Reshaping a helical minibinder against Nther_1836

The surface this binder covers on Nther_1836, a UPF0178 protein from Clostridia, runs from a small patch of strands, along a helix, to a loop rich in lysine and arginine. It mixes aromatic and aliphatic side chains with asparagines and plenty of positive charge. The 94-residue minibinder lays its first helix across this surface, with its third helix alongside.

The target sequence: MKILVDADSCPVKDIVFQVAREYSVKVVVVKDLSHEIDSNYAEVITADQGRDSVDLIIVNNTDKGDIVITQDYGLASLALTKQAIVLHPNGWKFTEENIDGLLLNRHINQQIRQRNGRHTKTPKRKSKDDNNFKNLLKEIIVQMKSS

The starting binder: QGRLERIRYEAEMLLEDAEDLYREVRRAGDDDLAREARDLIDRAERVIRAAENGDDEDEVDRRFRRLAQDDLPFLIDEAERQRERDERERRRRQ

All structures and effects here are computed, not measured: each outcome comes from comparing predicted interfaces. Every swap is made in the binder, and each variant is compared with the parent sequence, the best design up to that point.

1. M13D changes a methionine in the first helix that rests against Pro123 in the target's loop. The swap is predicted to be strongly deleterious, and the variant has no reliable docked position. Aspartate is short and charged, so it probably loses the nonpolar contact with the proline ring while being costly to shield from water.

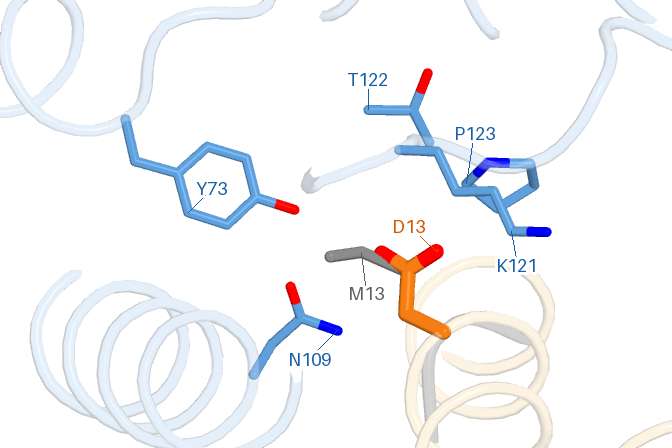
M13D overlaid on the parent's pose, with the old side chain gray, the new one orange, and target residues including Tyr73, Asn109 and Pro123 blue. These views use one predicted model apiece and draw its polar contacts as dashes; some don't hold up in repeat predictions, and the text doesn't count them.

2. E12Q removes the charge from the neighboring glutamate, which touches target Pro123 and forms a salt bridge with target Lys126. Predicted binding is weaker, and the binder's placement becomes uncertain. Glutamine is nearly the same size and shape, which points to the negative charge as the useful feature.

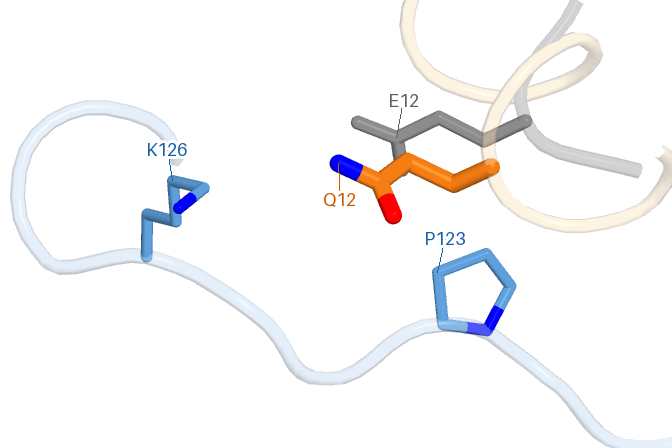
E12Q beside target Pro123 and Lys126.

3. Y9T replaces a first-helix tyrosine nestled among the target's His88, Asn90, Trp92 and Pro123. Predicted binding is much weaker, with no dependable pose. Threonine keeps a hydroxyl but likely cannot span the space between the strands and the loop as a broad aromatic ring does.

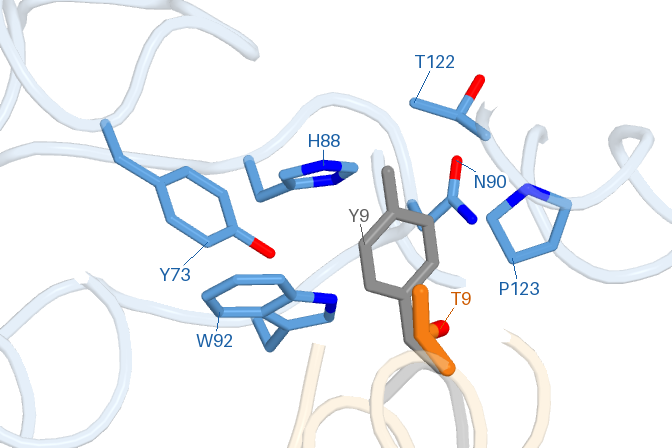
Y9T overlaid on the parent's pose, near target His88, Asn90, Trp92 and Pro123.

4. E24L puts leucine farther along the first helix, where glutamate only grazes target Asn116. The change is predicted to be highly deleterious, and the complex can no longer be modelled with confidence. So light a contact does not explain this, though losing an acid near a basic stretch of the target may contribute.

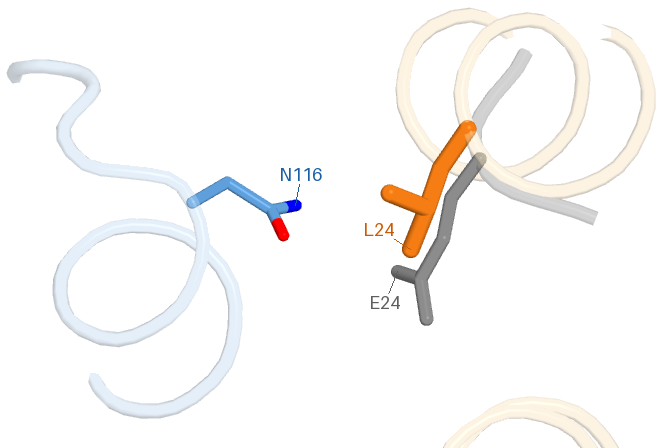
E24L next to target Asn116.

5. A68Q enlarges a third-helix alanine that brushes target Asn105 and Ile108. The predicted effect is neutral. The glutamine lies against Asn105 and hydrogen-bonds to it, and binder Arg27 gains a hydrogen bond to target Asn116. However, binder Arg6, Asp20 and Leu72 lose their packing with target Leu102, Arg118 and Ile112, respectively. Gains and losses may cancel, and the parent sequence stays.

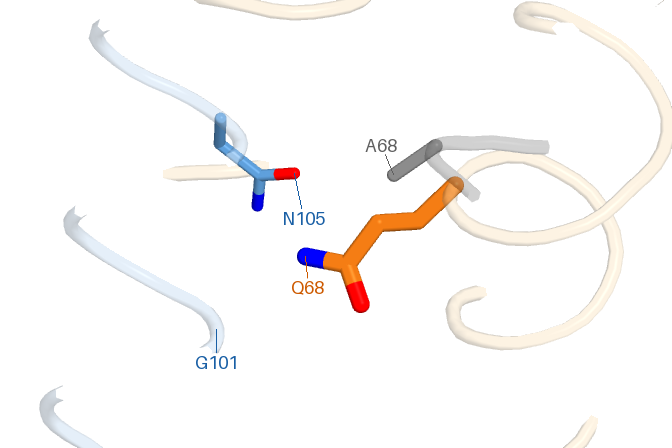
A68Q with target Gly101 and Asn105.

6. E16D shortens a first-helix glutamate that lies along Lys121 of the target's loop and forms a salt bridge with it. The swap is predicted to be beneficial and joins the parent sequence. Yet the aspartate hardly reaches Lys121, and binder Asp20 loses its packing against target Arg118. The contacts do not account for the gain, but that salt bridge appears dispensable.

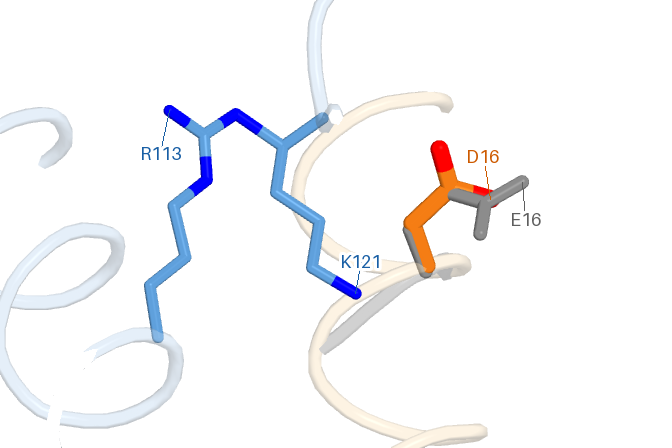
E16D with target Arg113 and Lys121.

7. R6K+E12Q+E80N alters the first and third helices. Binder Arg6 leans on target Trp92, Asn98 and Leu102, Glu12 meets target Pro123 and Lys126, and Glu80 pairs with target Arg115. Predicted binding falls sharply, and no trustworthy pose emerges. Removing acids that face basic residues is a plausible cause, and E12Q was already unfavorable alone, but the shares of R6K and E80N cannot be separated.

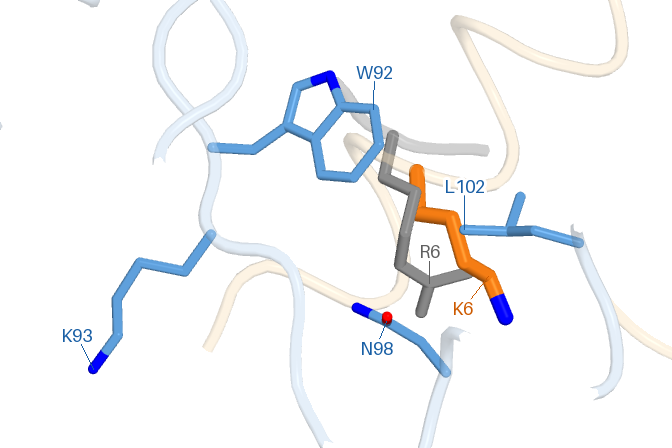
R6K, part of the combined variant, near target Trp92, Asn98 and Leu102.

8. G2S adds a small polar side chain at the start of the first helix, where glycine skims target Gly91 and Trp92. It is predicted to be deleterious. The serine makes only faint contact with those residues and target Lys93, which offers no clear reason for the decline.

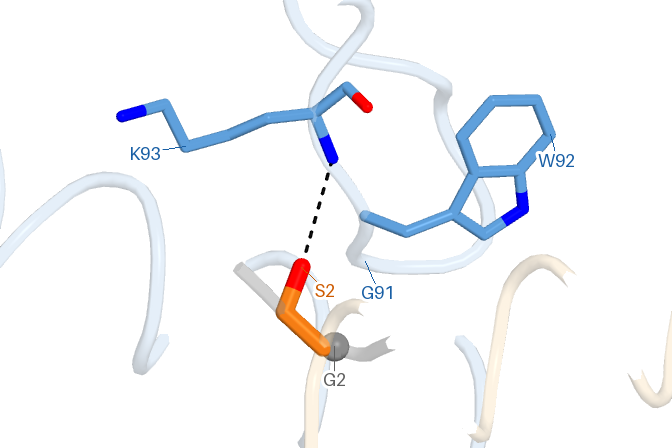
G2S beside target Gly91, Trp92 and Lys93.

9. E57P introduces proline at a third-helix position with no lasting target contact. Predicted binding is essentially unchanged, and the swap is not kept. The proline also stays clear of the target. It may be tolerated because it sits near the beginning of the helix, where proline disrupts backbone hydrogen bonding least.

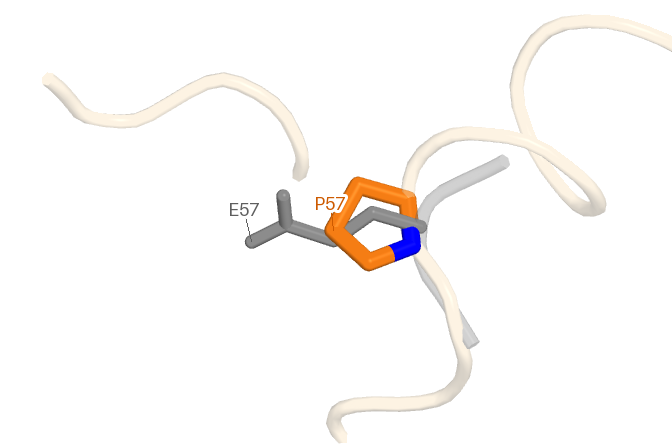
E57P, with no target residue close enough to be drawn.

10. Y9L offers leucine in place of the tyrosine, which in the current parent hydrogen-bonds to target His88 and also contacts target Asn90, Trp92 and Pro123. The result is predicted to be strongly deleterious, leaving the binding mode unresolved. Neither threonine's hydroxyl nor leucine's nonpolar bulk is enough, suggesting that the site wants a flat ring, perhaps with a polar tip.

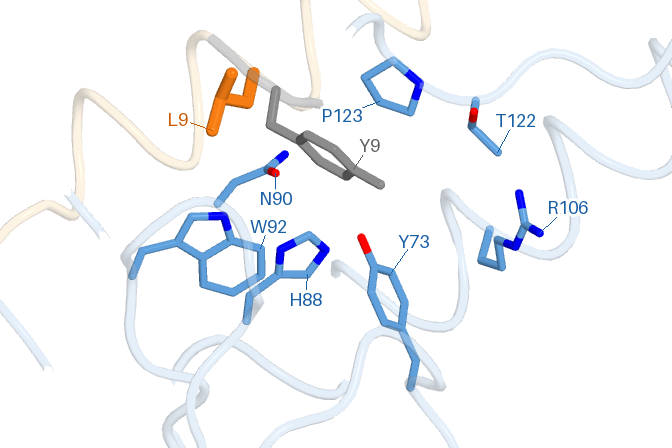
Y9L among target His88, Asn90, Trp92 and Pro123.

11. Q1H+R23K+L72M makes changes at scattered sites. Binder Gln1 shares a backbone-to-backbone hydrogen bond with target Lys93, Arg23 has no persistent partner, and Leu72 in the third helix sits against target Ile108 and Ile112. The combination is predicted to be neutral and is set aside. His1 hydrogen-bonds to target Glu139 instead, Lys23 remains unengaged, and Met72 keeps only the Ile112 contact. Each swap may be mild, or their effects may offset one another.

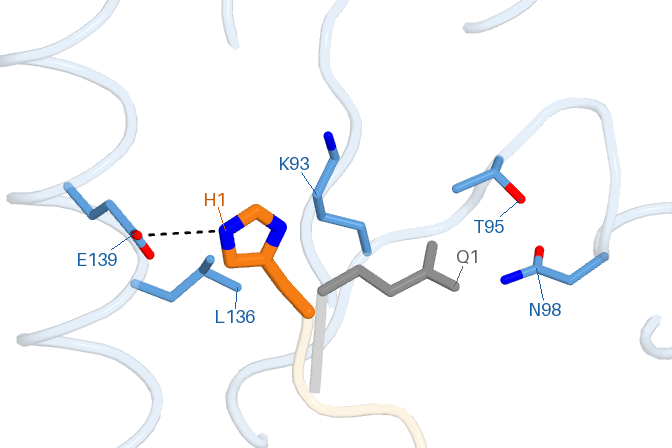
Q1H, part of the combined variant, near target Lys93, Leu136 and Glu139.

12. E10D+D17E+F64W changes residues facing the target's helix. Binder Glu10 hydrogen-bonds to target Tyr73 and Asn105 and touches target Leu102. Asp17 hydrogen-bonds to target Asn109 and contacts Ile112, while Phe64 just reaches target Asn105. Predicted binding is far weaker, without a convincing docked arrangement. Both acids keep their charge but change length, which could misalign their hydrogen bonds, though this variant cannot single out a cause.

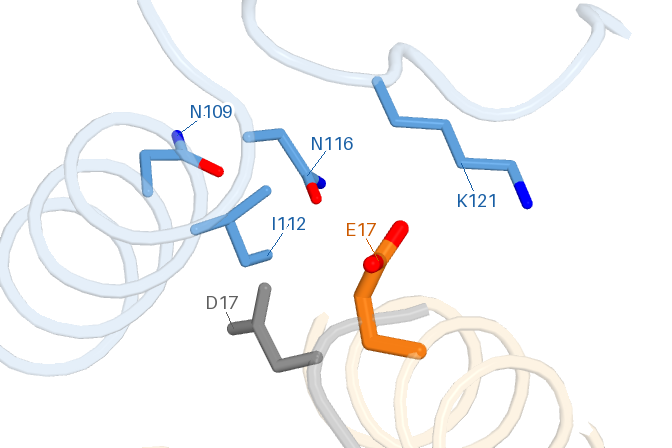
D17E, part of the combined variant, near target Asn109 and Ile112.

13. E5R+D20R+V60D reverses two charges in the first helix and adds one to the third. Binder Glu5 lightly touches target Trp92 and Asn132, Asp20 rests against target His119, and Val60 has no regular target contact. Together the swaps are predicted to be highly deleterious, and the pose is uncertain. The arginines could be repelled by the basic surface, or aspartate could unsettle the binder's fold.

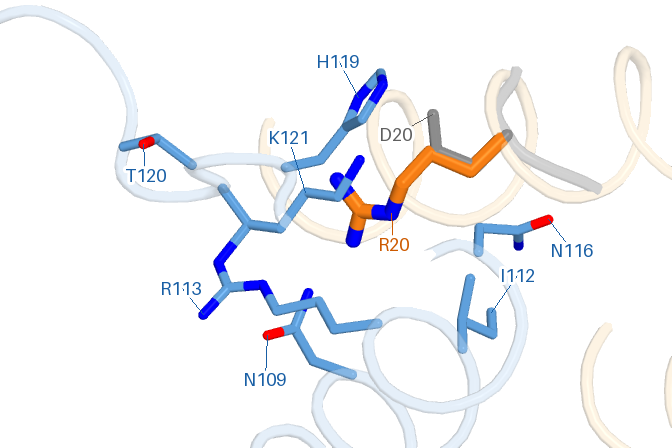
D20R from the combined variant, overlaid on the parent's pose near target Arg113, His119 and Lys121.

14. Q1I changes the binder's first residue, whose backbone hydrogen-bonds to that of target Lys93. Predicted binding weakens. Isoleucine only grazes target Trp92, Lys93, Leu136 and Glu139, although binder Asp20 regains contact with target Arg118. The backbone bond is gone, but it was also absent in the neutral variant with His1, so the lack of any replacement polar contact may be what matters.

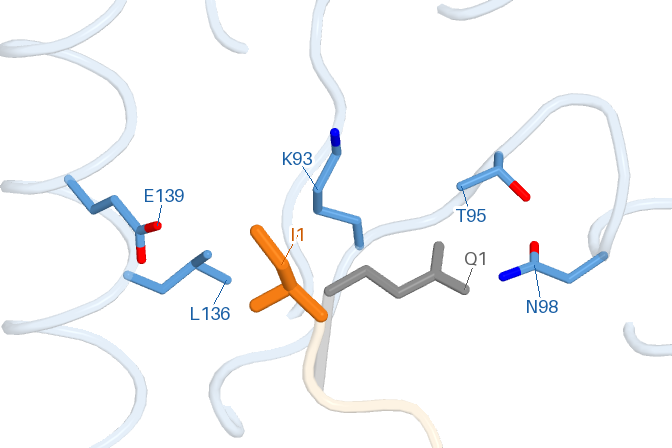
Q1I near target Lys93, Leu136 and Glu139.

15. I76L moves the branch point of a third-helix side chain that contacts target Ile112. The swap is predicted to be strongly beneficial and is carried forward with E16D. Leucine spreads across target Ile108, Gln111, Ile112 and Arg115. Binder Asp16 and Asp20 also gain salt bridges to target Arg113, and binder Arg8 settles against target Lys126. Branching farther from the backbone probably fits this helical face better, and may help seat the whole binder.

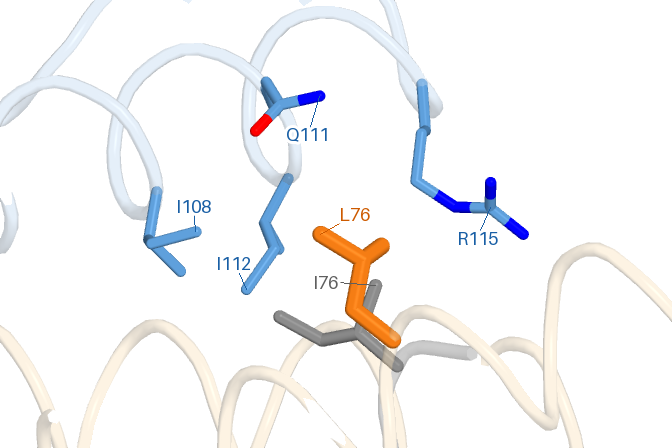
I76L against target Ile108, Gln111, Ile112 and Arg115.

16. E10D, now on its own, shortens the glutamate that hydrogen-bonds to target Tyr73 and Asn105 and lies against Tyr73 and Leu102. Predicted binding is much weaker, and the binder has no well-defined position. Since the charge is retained, reach is the likely problem. This swap alone could have accounted for the decline in variant 12.

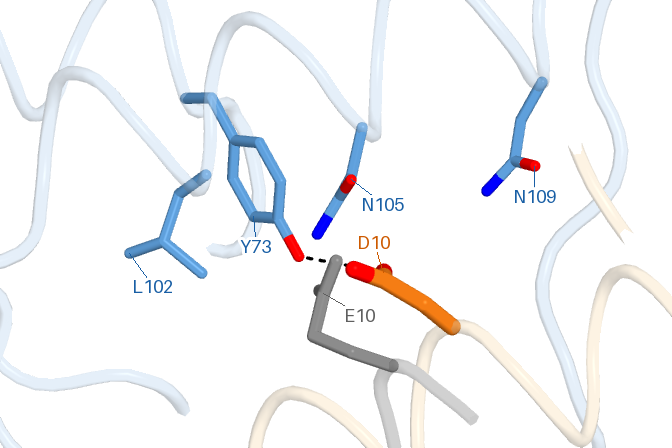
E10D near target Tyr73, Leu102 and Asn105.

17. E10I puts a nonpolar residue in the same spot, between target Tyr73, Leu102 and Asn105. It is predicted to be severely deleterious, again with no reliable pose. Isoleucine might suit Leu102, but its side chain cannot form hydrogen bonds. Taken with aspartate, it suggests that the position needs both glutamate's length and its polar end.

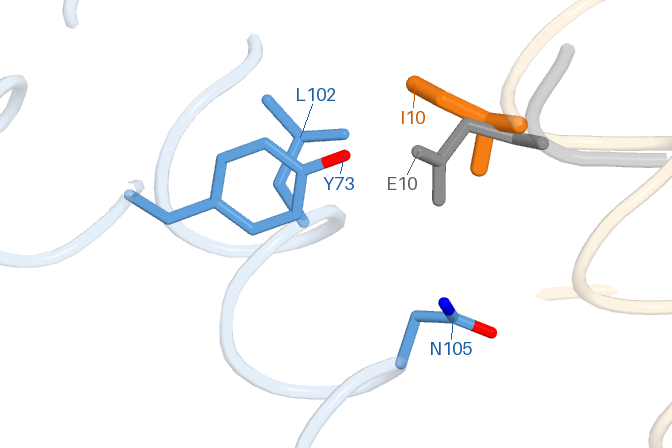
E10I near target Tyr73, Leu102 and Asn105.

18. G2S+D30L+A79I combines swaps at binder Gly2, which skims target Gly91 and Trp92, at Asp30, in a loop with no stable target contact, and at Ala79, which brushes target Arg115 from the third helix. Predicted binding is stronger, and all three enter the parent sequence. Ser2 hydrogen-bonds to the backbone of target Lys93, Leu30 stays off the target, and Ile79 still only brushes Arg115. Meanwhile, binder Arg8 and Leu76 lose their packing with target Lys126 and Ile108, respectively. G2S alone was unfavorable in an earlier parent, so its effect may depend on context, and no single swap can be credited.

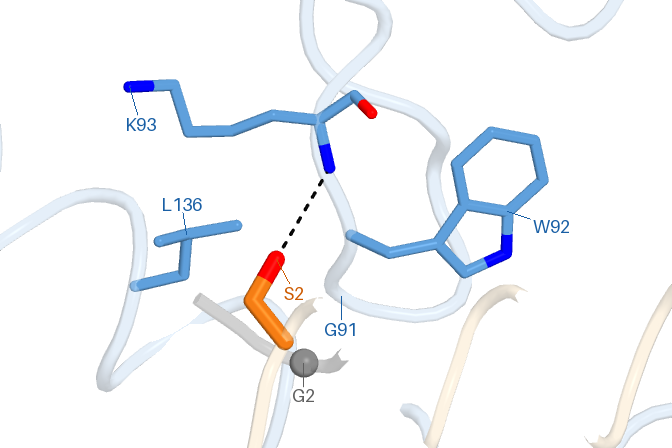
G2S, part of the combined variant, beside target Gly91, Trp92 and Lys93.

The best design overall carries G2S+E16D+D30L+I76L+A79I. Its interface is modelled with confidence, and its predicted binding is much stronger than that of the starting binder.

The final sequence: QSRLERIRYEAEMLLDDAEDLYREVRRAGLDDLAREARDLIDRAERVIRAAENGDDEDEVDRRFRRLAQDDLPFLLDEIERQRERDERERRRRQ

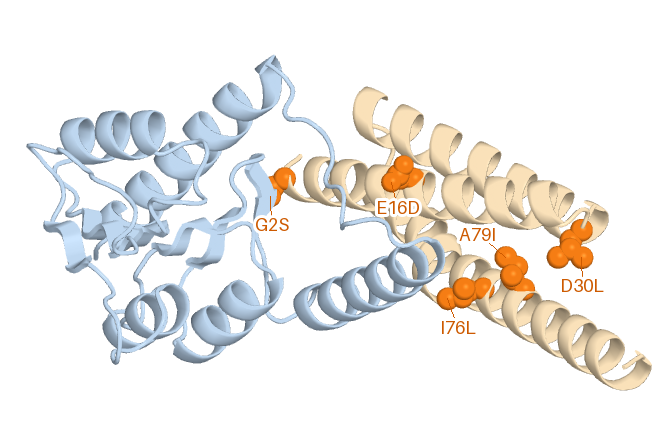
The final complex, with the target pale blue, the binder pale orange, and side chains that differ from the start as orange spheres.

For this target, the predictions favor a closely fitted stretch of the binder's first helix. Position 9 wants tyrosine, with its ring among target His88, Asn90, Trp92 and Pro123. Position 10 wants glutamate, long enough to hydrogen-bond to target Tyr73 and Asn105. Methionine at 13 supplies nonpolar cover for target Pro123, and an acid at 12 pairs with target Lys126. Binder Arg6 against target Trp92 and Asp17 at target Asn109 are also part of the final interface, though neither is tested alone.

On the third helix, the predictions favor nonpolar side chains over target Ile108 and Ile112, especially leucine rather than isoleucine at 76. Around these, binder Asp20 meets target Arg118, and binder Glu24 and Glu80 meet target Arg115. At 16, aspartate is preferred to glutamate, even at the cost of a salt bridge.

The changes to avoid, by these predictions, are removing the ring at 9, shortening the acid at 10 or making it nonpolar, putting aspartate at 13, and giving up the acids at 12 or 24. Adding positive charge opposite the target's basic loop also looks risky, although that evidence comes only from a combined variant.